The target is a phage protein, or possibly one domain of it.

Target sequence: MELTINDKDYKFIFGYGFLKELNKKNKINAQGIAVNAGIEAVATNLASGDIETLVDTLRIANATETPRVSEKALAQFIEENGADELFDDVFEELKKSAFTKKKVTGILERMEA

Starting binder sequence: SEEDEARRKRNEVTIKRMVKKQLAAGLTSEETVADVFVFALRNALPSQIEAQLEFAVREIKAQ

The predicted pose of the binder on its target:
């Protein structure tokens, strides 16, 4: 996934490094059961239209790439262009990735039920 | 409040059913807790999410 913001091209990779960072930030420990719930939290909050989750998700996916995108640059891009296409693009990436697609597809199906 | 407690108890009924169904379908405890977390993100007050997950774990251990 790529975005052009202020004439700079930014890349967003939804690979193993992305998965690890999400799970690091969203680890649940419920009475001795440790759960890596990063994909669950992201998919659920993105489906609710949470723009903070959208920006955080994009920055995590960009963290392995150069150049790095700032939070301010993403916020300004959203103000100028809206967030709807970004939500769609991120969901398409999550559905394609070998590291996230099984969980994301399952979560979206349960939300529709 | 009484309304908040009633909501938590209604969610517990659903969570108990989820735990039984998911474990019977062969899901792990971790997978089952993750499914309850998705349910709680959508259906529980933010302040109740931790308590709802703890209830799910107690139900898992009771199976």
């Amino acid at each position: 996934m790529e975005l052009t913001i202020n004439d700079k091209d930014y890349k967003f990779i939804f690979g193993y490094g992305f998965l690890k960072e999400l799970n690091k930030k969203n680890k649940i420990n419920a009475q001795g059961i440790a759960v890596n719930a990063g994909i669950e939290a992201v998919a659920t909050n993105l489906a609710s239209g949470d723009i903070e989750t959208l920006v955080d998700t994009l920055r995590i996916a960009n963290a392995t790439e150069t150049p790095r995108v700032s939070e301010k640059a993403l916020a300004q891009f959203i103000e100028e262009n809206g967030a709807d296409e970004l939500f769609d693009d991120v969901f398409e990436e999550l559905k394609k990735s070998a590291f996230t697609k099984k969980k994301v597809t399952g979560i979206l199906e349960r939300m529709e039920a | 409040s009484e309304e908040d407690e009633a909501r938590r108890k209604r969610n517990e009924v659903t969570i108990k059913r989820m735990v039984k169904k998911q474990l019977a379908a062969g899901l792990t405890s971790e997978e089952t807790v993750a499914d309850v977390f998705v349910f709680a993100l959508r259906n529980a007050l933010p302040s109740q999410i931790e308590a709802q997950l703890e209830f799910a774990v107690r139900e898992i251990k009771a199976q």

All structures and binding changes described here are computed predictions, not laboratory measurements.

## Mutant 1: Val57 to Arg, Lys61 to Arg

Val57 and Lys61, both in the binder's third helix, become Arg. Their original contacts are unknown, because the model cannot reliably place the starting design on the target. The predicted effect is negative, and the start remains the incumbent, the best design so far. The mutant's placement is also uncertain, so no contact explains the decline.

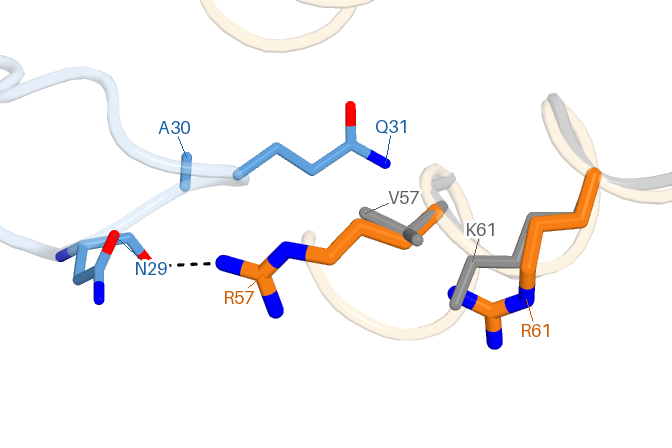
Val57 to Arg and Lys61 to Arg near target Asn29, Ala30 and Gln31, with the old binder laid onto the new pose, old side chains in gray, new ones in orange and target residues in blue. The close-ups each come from a single predicted structure, whose polar contacts are dashed; the text goes by what most predictions agree on, which may be fewer bonds.

## Mutant 2: Gln22 to Asp

Gln22 to Asp puts a shorter, negatively charged side chain in the binder's first helix, where the glutamine has no contacts that can be assigned. Predicted affinity rises sharply, and this mutant becomes the incumbent. Asp22 does not consistently touch the target, so direct contacts cannot account for the gain. A longer-range effect of its charge is one possibility.

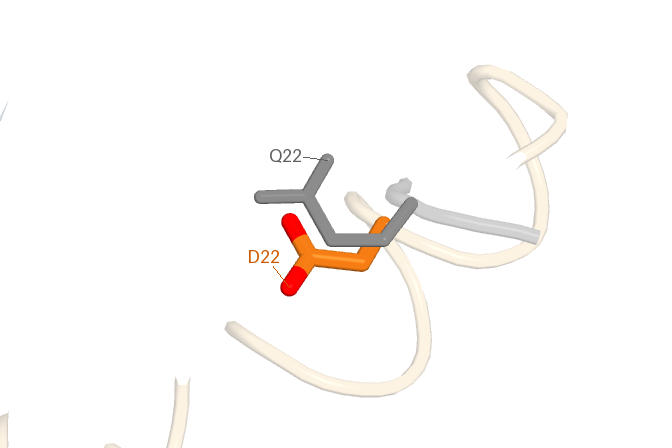
Gln22 to Asp, with no target residue near enough to be drawn.

## Mutant 3: Ser29 to Met

Ser29, in the binder's second helix, only grazes target Ile33 and is replaced by Met. The mutant comes out behind in the prediction. Met29 does rest against Ile33, but binder Val38 loses its contact with target Ile107. The longer side chain may shift the helix, gaining one hydrophobic contact at the expense of another.

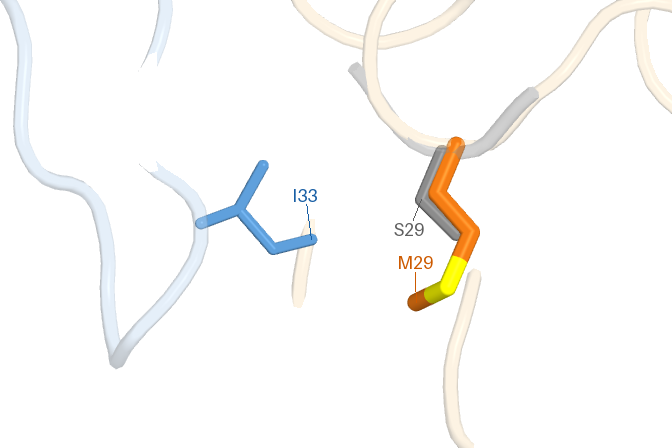
Ser29 to Met beside target Ile33.

## Mutant 4: Leu41 to His

Leu41 to His changes a second-helix residue that lies against Ala41 and Thr44 on a target helix. By the model, this mutant is far less likely to bind, and it no longer has a reliable position on the target. Alanine and threonine offer methyl groups that suit leucine, and a flat, polar histidine ring probably fits them poorly.

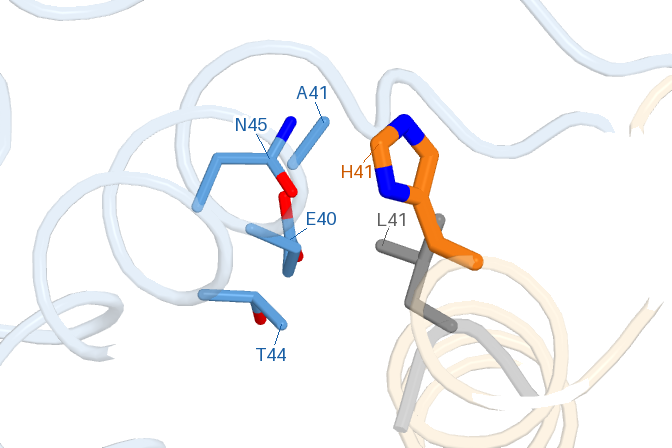
Leu41 to His with target Glu40, Ala41, Thr44 and Asn45.

## Mutant 5: Val57 to Gly

Val57 to Gly removes a third-helix side chain that presses against target Ala30, Gln31 and Ile33, where a loop joins two strands. The mutation is predicted to boost binding greatly and is carried forward.

Gly57 itself only brushes those residues. On the binder's second helix, however, Ser29 and Glu30 now settle against target Ile33, and binder Val33 reaches target Ala30. The valine apparently acts as a spacer that holds the neighboring helix away. Glycine usually costs helix stability, but here the room it leaves seems to matter more.

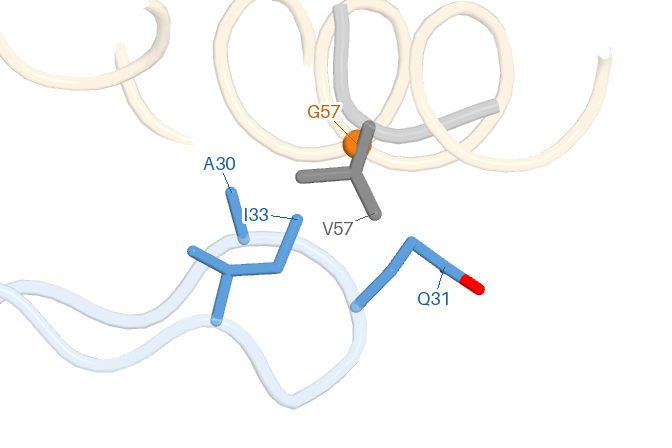
Val57 to Gly facing target Ala30, Gln31 and Ile33.

## Mutant 6: Leu53 to Val

Leu53, in the binder's third helix, sits against Ile28 on a target strand and is shortened to Val. Predicted affinity is essentially unchanged, so the incumbent keeps Leu. Val53 makes only glancing contact with target Ile28 and Ala30, which suggests that a snug fit is not essential here and a smaller aliphatic group can serve.

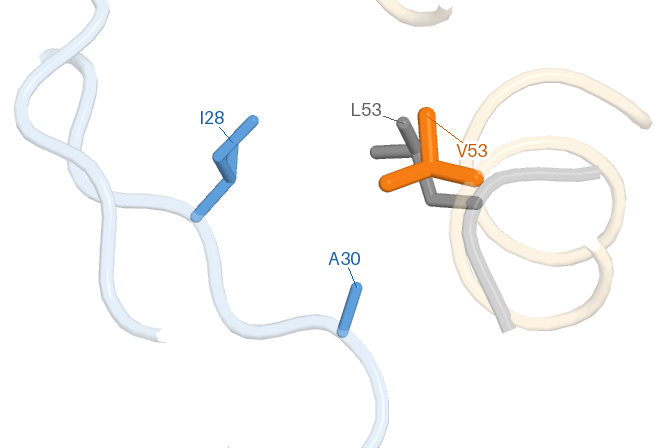
Leu53 to Val near target Ile28 and Ala30.

## Mutant 7: Leu53 to Tyr, Glu54 to Asp

Two third-helix neighbors change together: Leu53, which contacts target Ile28, becomes Tyr, and Glu54, which hydrogen-bonds to target Gln31, becomes Asp. The predicted effect is strongly negative, and the model can no longer dock the binder with confidence. Tyrosine may be too bulky, or aspartate too short to keep the hydrogen bond. The pair does not let us separate these possibilities.

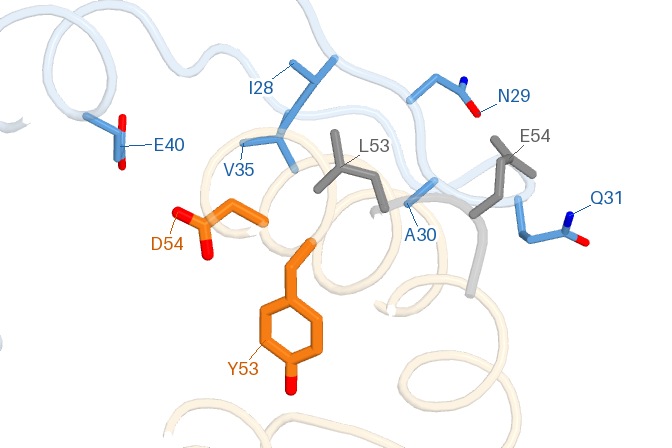
Leu53 to Tyr and Glu54 to Asp, laid onto the earlier design's pose, with target Ile28, Asn29, Ala30, Gln31, Val35 and Glu40.

## Mutant 8: Ser29 to Ile

Ser29 to Ile places a branched hydrophobic group where the incumbent's serine now lies against target Ile33. Predicted affinity falls. Ile29 keeps that contact and binder Glu54 gains a hydrogen bond to the backbone of target Gln31, but binder Glu30 comes away from Ile33. As with methionine, a larger hydrophobic residue here seems to disturb contacts elsewhere on the second helix.

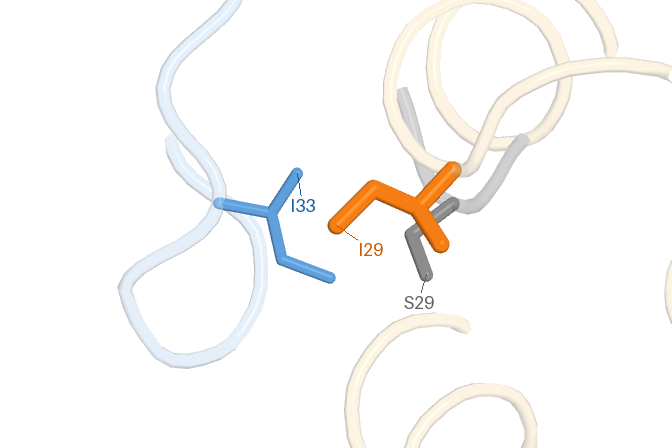
Ser29 to Ile next to target Ile33.

## Mutant 9: Ala34 to Asn

Ala34, in the binder's second helix, rests against target Glu40 and becomes Asn. This is predicted to diminish binding, although Asn34 keeps the contact, adds a hydrogen bond to Glu40 and reaches target Val35. The contacts alone do not explain the result. Perhaps fitting an amide into this space and stripping away its water costs more than the hydrogen bond returns.

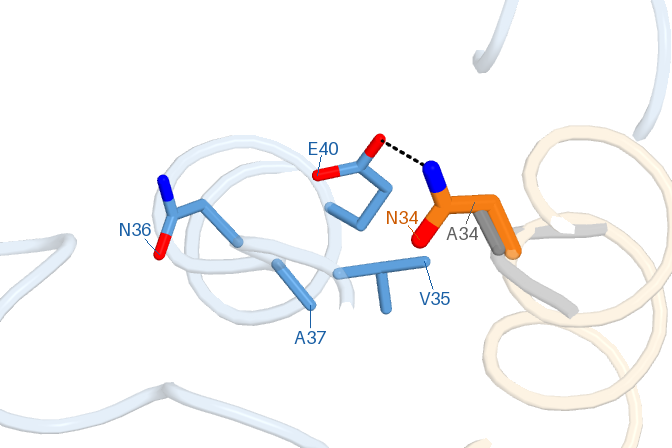
Ala34 to Asn among target Val35, Asn36, Ala37 and Glu40.

## Mutant 10: Val33 to Leu

Val33 to Leu enlarges a second-helix residue nestled among target Ile28, Ala30, Ile33 and Val35. The mutant comes out level in the prediction, and Val stays. Leu33 touches the same residues, while binder Lys61 trades a hydrogen bond to the backbone of target Gln31 for contact with target Ile33. This hydrophobic patch appears to accept either branched aliphatic side chain.

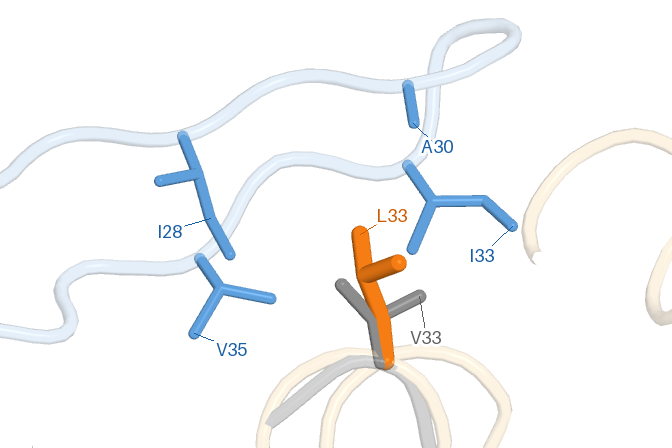
Val33 to Leu against target Ile28, Ala30, Ile33 and Val35.

## Mutant 11: Ser29 to Asn, Glu50 to Gln

Binder Ser29, which contacts target Ile33, becomes Asn, and third-helix Glu50, which has no lasting partner on the target, becomes Gln. The pair comes out ahead in the prediction, and both mutations join the incumbent.

Asn29 stays against Ile33, and Gln50 hydrogen-bonds to the backbone of the target's own Asn29. Elsewhere, binder Asp22 forms a salt bridge with target Arg110, and binder Glu54 gains a hydrogen bond to the backbone of target Gln31. Unlike glutamate, glutamine can donate hydrogen bonds as well as accept them, which may suit an exposed strand. Neither mutation is tested alone, however, so the gain belongs to the pair.

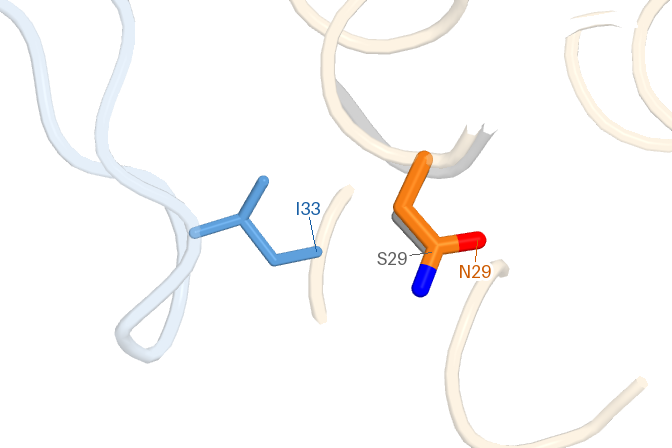
Ser29 to Asn alongside target Ile33.

## Mutant 12: Glu30 to Lys, Lys61 to Ile

Glu30 to Lys reverses the charge of a second-helix residue lying across target Ile33 and Val35. Lys61 to Ile replaces a residue that touches target Gln31 and hydrogen-bonds to its backbone. The predicted effect is neutral, and neither is kept. Lys30 contacts only Val35, Ile61 touches Gln31 without the hydrogen bond, and binder Glu54 loses its close fit against Gln31. These lost interactions may be dispensable, or the mutations may offset each other.

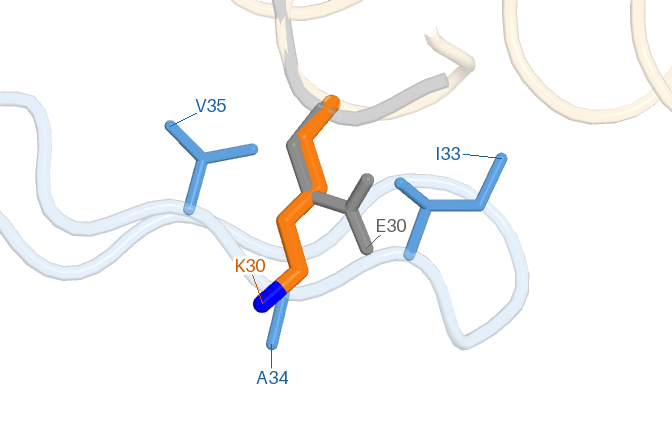
Glu30 to Lys near target Ile33, Ala34 and Val35.

## Mutant 13: Phe37 to Tyr, Gly57 to Thr

Phe37 to Tyr adds a hydroxyl to a second-helix ring seated among target Ile28, Ala37, Glu40 and Ala41. Gly57 to Thr adds a branched side chain where the binder skims target Ala30, Gln31 and Ile33. Predicted affinity falls steeply.

Tyr37 loses contact with Glu40. Thr57 presses against Ala30 and Ile33 and hydrogen-bonds to the Ala30 backbone, but binder Asn29 and Glu30 both leave target Ile33, and binder Asp22 loses its salt bridge to target Arg110. Threonine plausibly brings back the spacer removed in mutant 5, though a hydroxyl in a largely nonpolar site could also contribute.

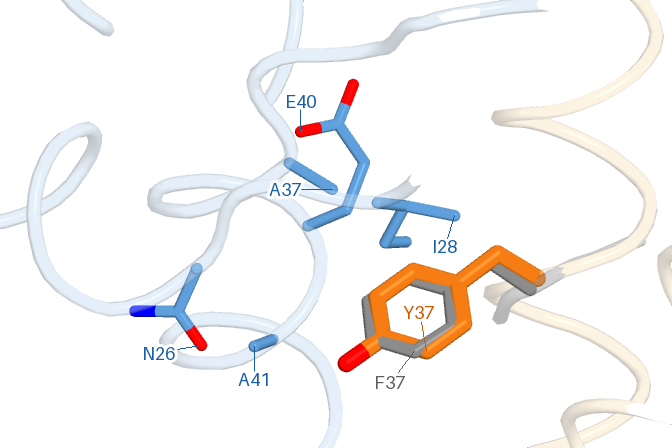
Phe37 to Tyr among target Asn26, Ile28, Ala37, Glu40 and Ala41.

## Mutant 14: Glu30 to Tyr

Binder Glu30, in contact with target Ile33 and Val35, becomes Tyr. The mutation is predicted to diminish binding severely, and the binder's placement becomes too uncertain to read contacts from. Since lysine is tolerated here in mutant 12, the lost negative charge is a less likely cause than the shape of a broad, rigid ring.

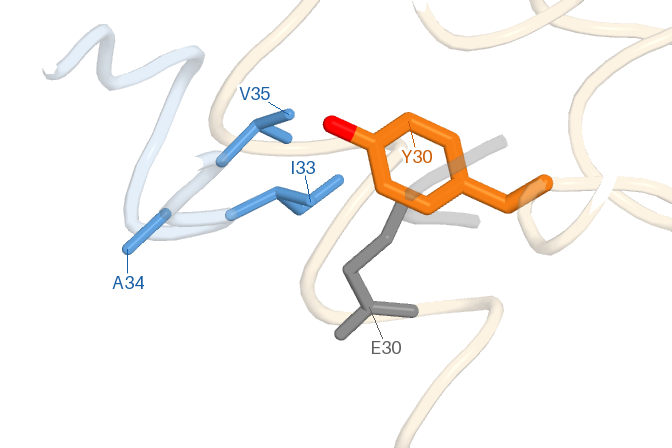
Glu30 to Tyr, laid onto the earlier design's pose, with target Ile33, Ala34 and Val35.

## Mutant 15: Asp35 to Leu

Asp35 to Leu removes a second-helix carboxylate that forms a salt bridge with target Arg110. The mutant is about as likely to bind as the incumbent, by the model, and Asp stays. Leu35 lies against Arg110 instead. Arginine has a hydrocarbon stem as well as a charged tip, so nonpolar contact may make up for the missing charge pair.

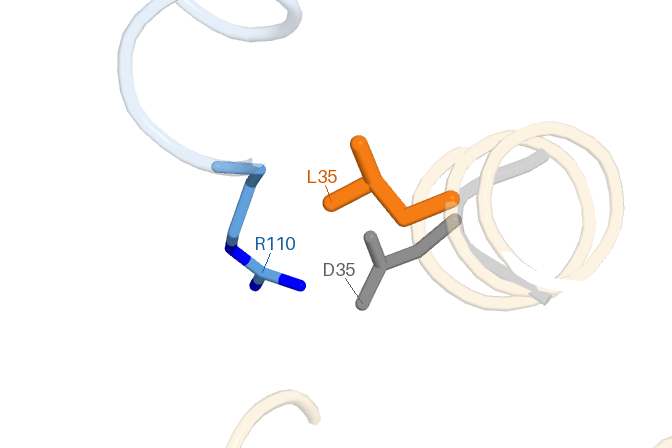
Asp35 to Leu beside target Arg110.

## Mutant 16: Arg58 to Thr

Arg58, in the binder's third helix, leans on target Gln31 and is replaced by the shorter Thr. Predicted affinity holds roughly steady, and the incumbent stands. Thr58 scarcely reaches Gln31, so the arginine's contact with this loop probably contributes little.

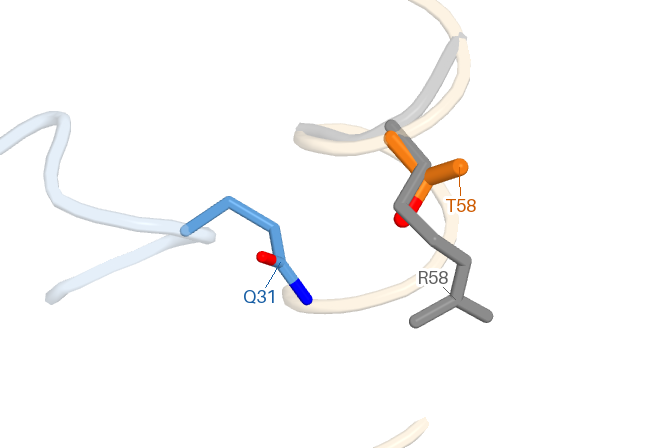
Arg58 to Thr near target Gln31.

## Mutant 17: Ile60 to Tyr

Ile60 to Tyr puts an aromatic ring at a third-helix position that contacts target Ile33. The mutant comes out far behind in the prediction. Tyr60 still touches Ile33, but the salt bridge between binder Asp22 and target Arg110 disappears. The larger ring may tilt the binder, so that the cost appears in another part of the interface.

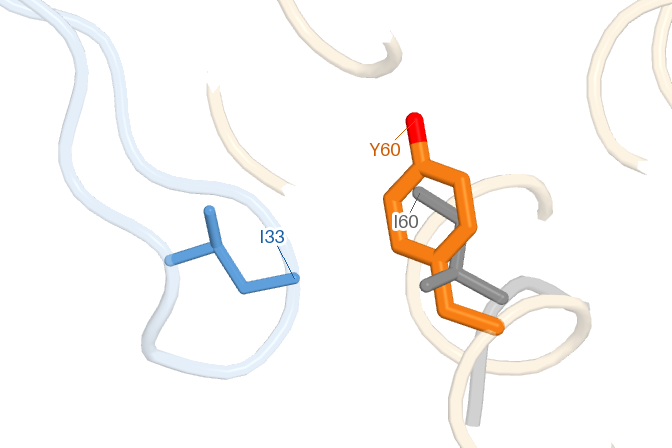
Ile60 to Tyr against target Ile33.

## Mutant 18: Val33 to Met, Asp35 to Glu

Two second-helix side chains grow longer. Val33, touching target Ala30, Ile33 and Val35, becomes Met, and Asp35, paired with target Arg110, becomes Glu. The predicted effect is negative.

Both new residues keep the old partners, and Glu35 also lies against Arg110. However, binder Asp22 loses its bridge to that arginine, binder Glu30 leaves target Ile33, and binder Glu54 shifts its packing from target Gln31 to Ala30. The added length may nudge the second helix out of position, but either mutation could be responsible.

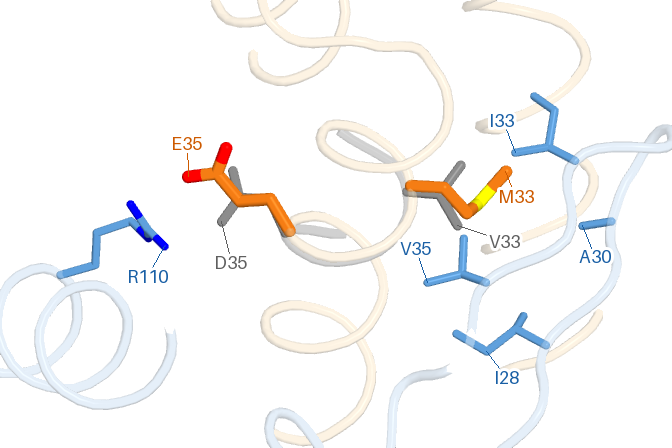
Val33 to Met and Asp35 to Glu with target Ile28, Ala30, Ile33, Val35 and Arg110.

## Mutant 19: Gly57 to Val

Gly57 to Val restores the starting residue where the binder lightly touches target Ala30, Gln31 and Ile33. Predicted affinity falls by a wide margin. Val57 makes fuller contact with those residues, but binder Asn29 and Glu30 lose target Ile33, and binder Asp22 loses target Arg110. The same losses occur in mutant 13, and here they follow from one mutation, supporting the inference that a side chain at 57 props the interface open.

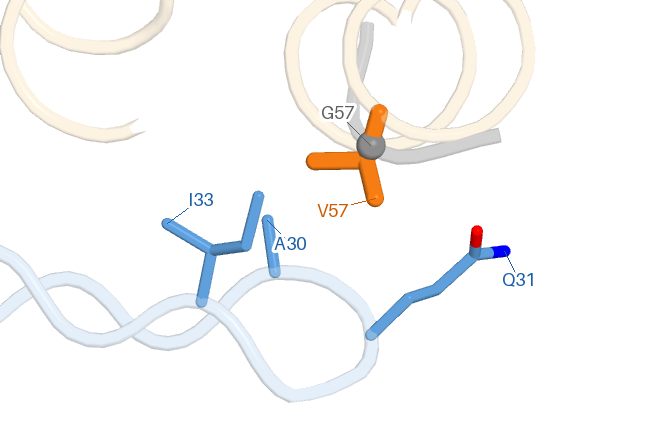
Gly57 to Val facing target Ala30, Gln31 and Ile33.

## What the target wants from a binder

The best design overall is mutant 11, which carries Gln22 to Asp, Ser29 to Asn, Glu50 to Gln and Val57 to Gly. It comes out far ahead of the start in the prediction, and its interface is modelled with confidence.

Final binder sequence: SEEDEARRKRNEVTIKRMVKKDLAAGLTNEETVADVFVFALRNALPSQIQAQLEFAGREIKAQ

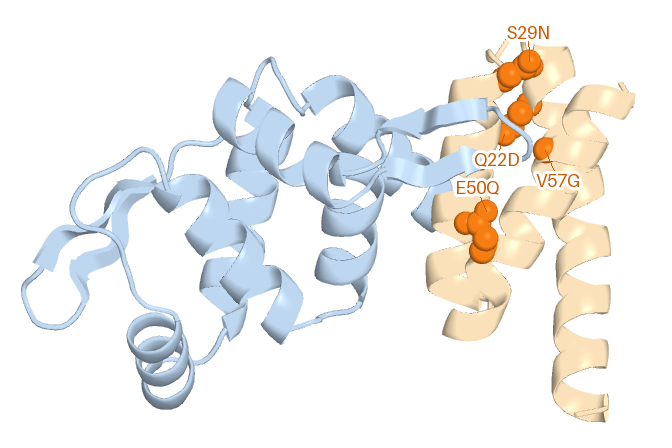
The whole final complex, with the target in pale blue, the binder in pale orange and side chains that differ from the start as orange spheres.

The predictions favor a largely hydrophobic face on the binder's second and third helices. Binder Val33, Leu53 and Ile60 cover the target's strand residues Ile28, Ala30, Ile33 and Val35, with Leu tolerated at binder position 33 and Val at 53. Binder Phe37 and Leu41 extend that face toward target Ala41 and Thr44. Binder Val38 and Arg42 reach target Ile107 and Met111, respectively, though neither position is varied.

They also favor room for a close approach, with Gly at binder position 57, Ala at 34, a small polar residue at 29 and a flexible one at 30. Around this center, binder Gln50, Glu54 and Lys61 hydrogen-bond to the target backbone at Asn29 and Gln31, while binder Asp22 and Asp35 pair with target Arg110. Asp is strongly favored over Gln at 22, whereas positions 35, 58 and 61 appear more forgiving.

The changes to avoid, by the model, are added bulk at binder position 57, large hydrophobic residues at 29, Tyr at 30 or 60, Asn at 34 and His at 41. Tyr at 37 or 53 is also suspect, though each is tested only in a pair. Above all, the predictions favor side chains that let the whole binder sit close over those that add a local contact while displacing their neighbors.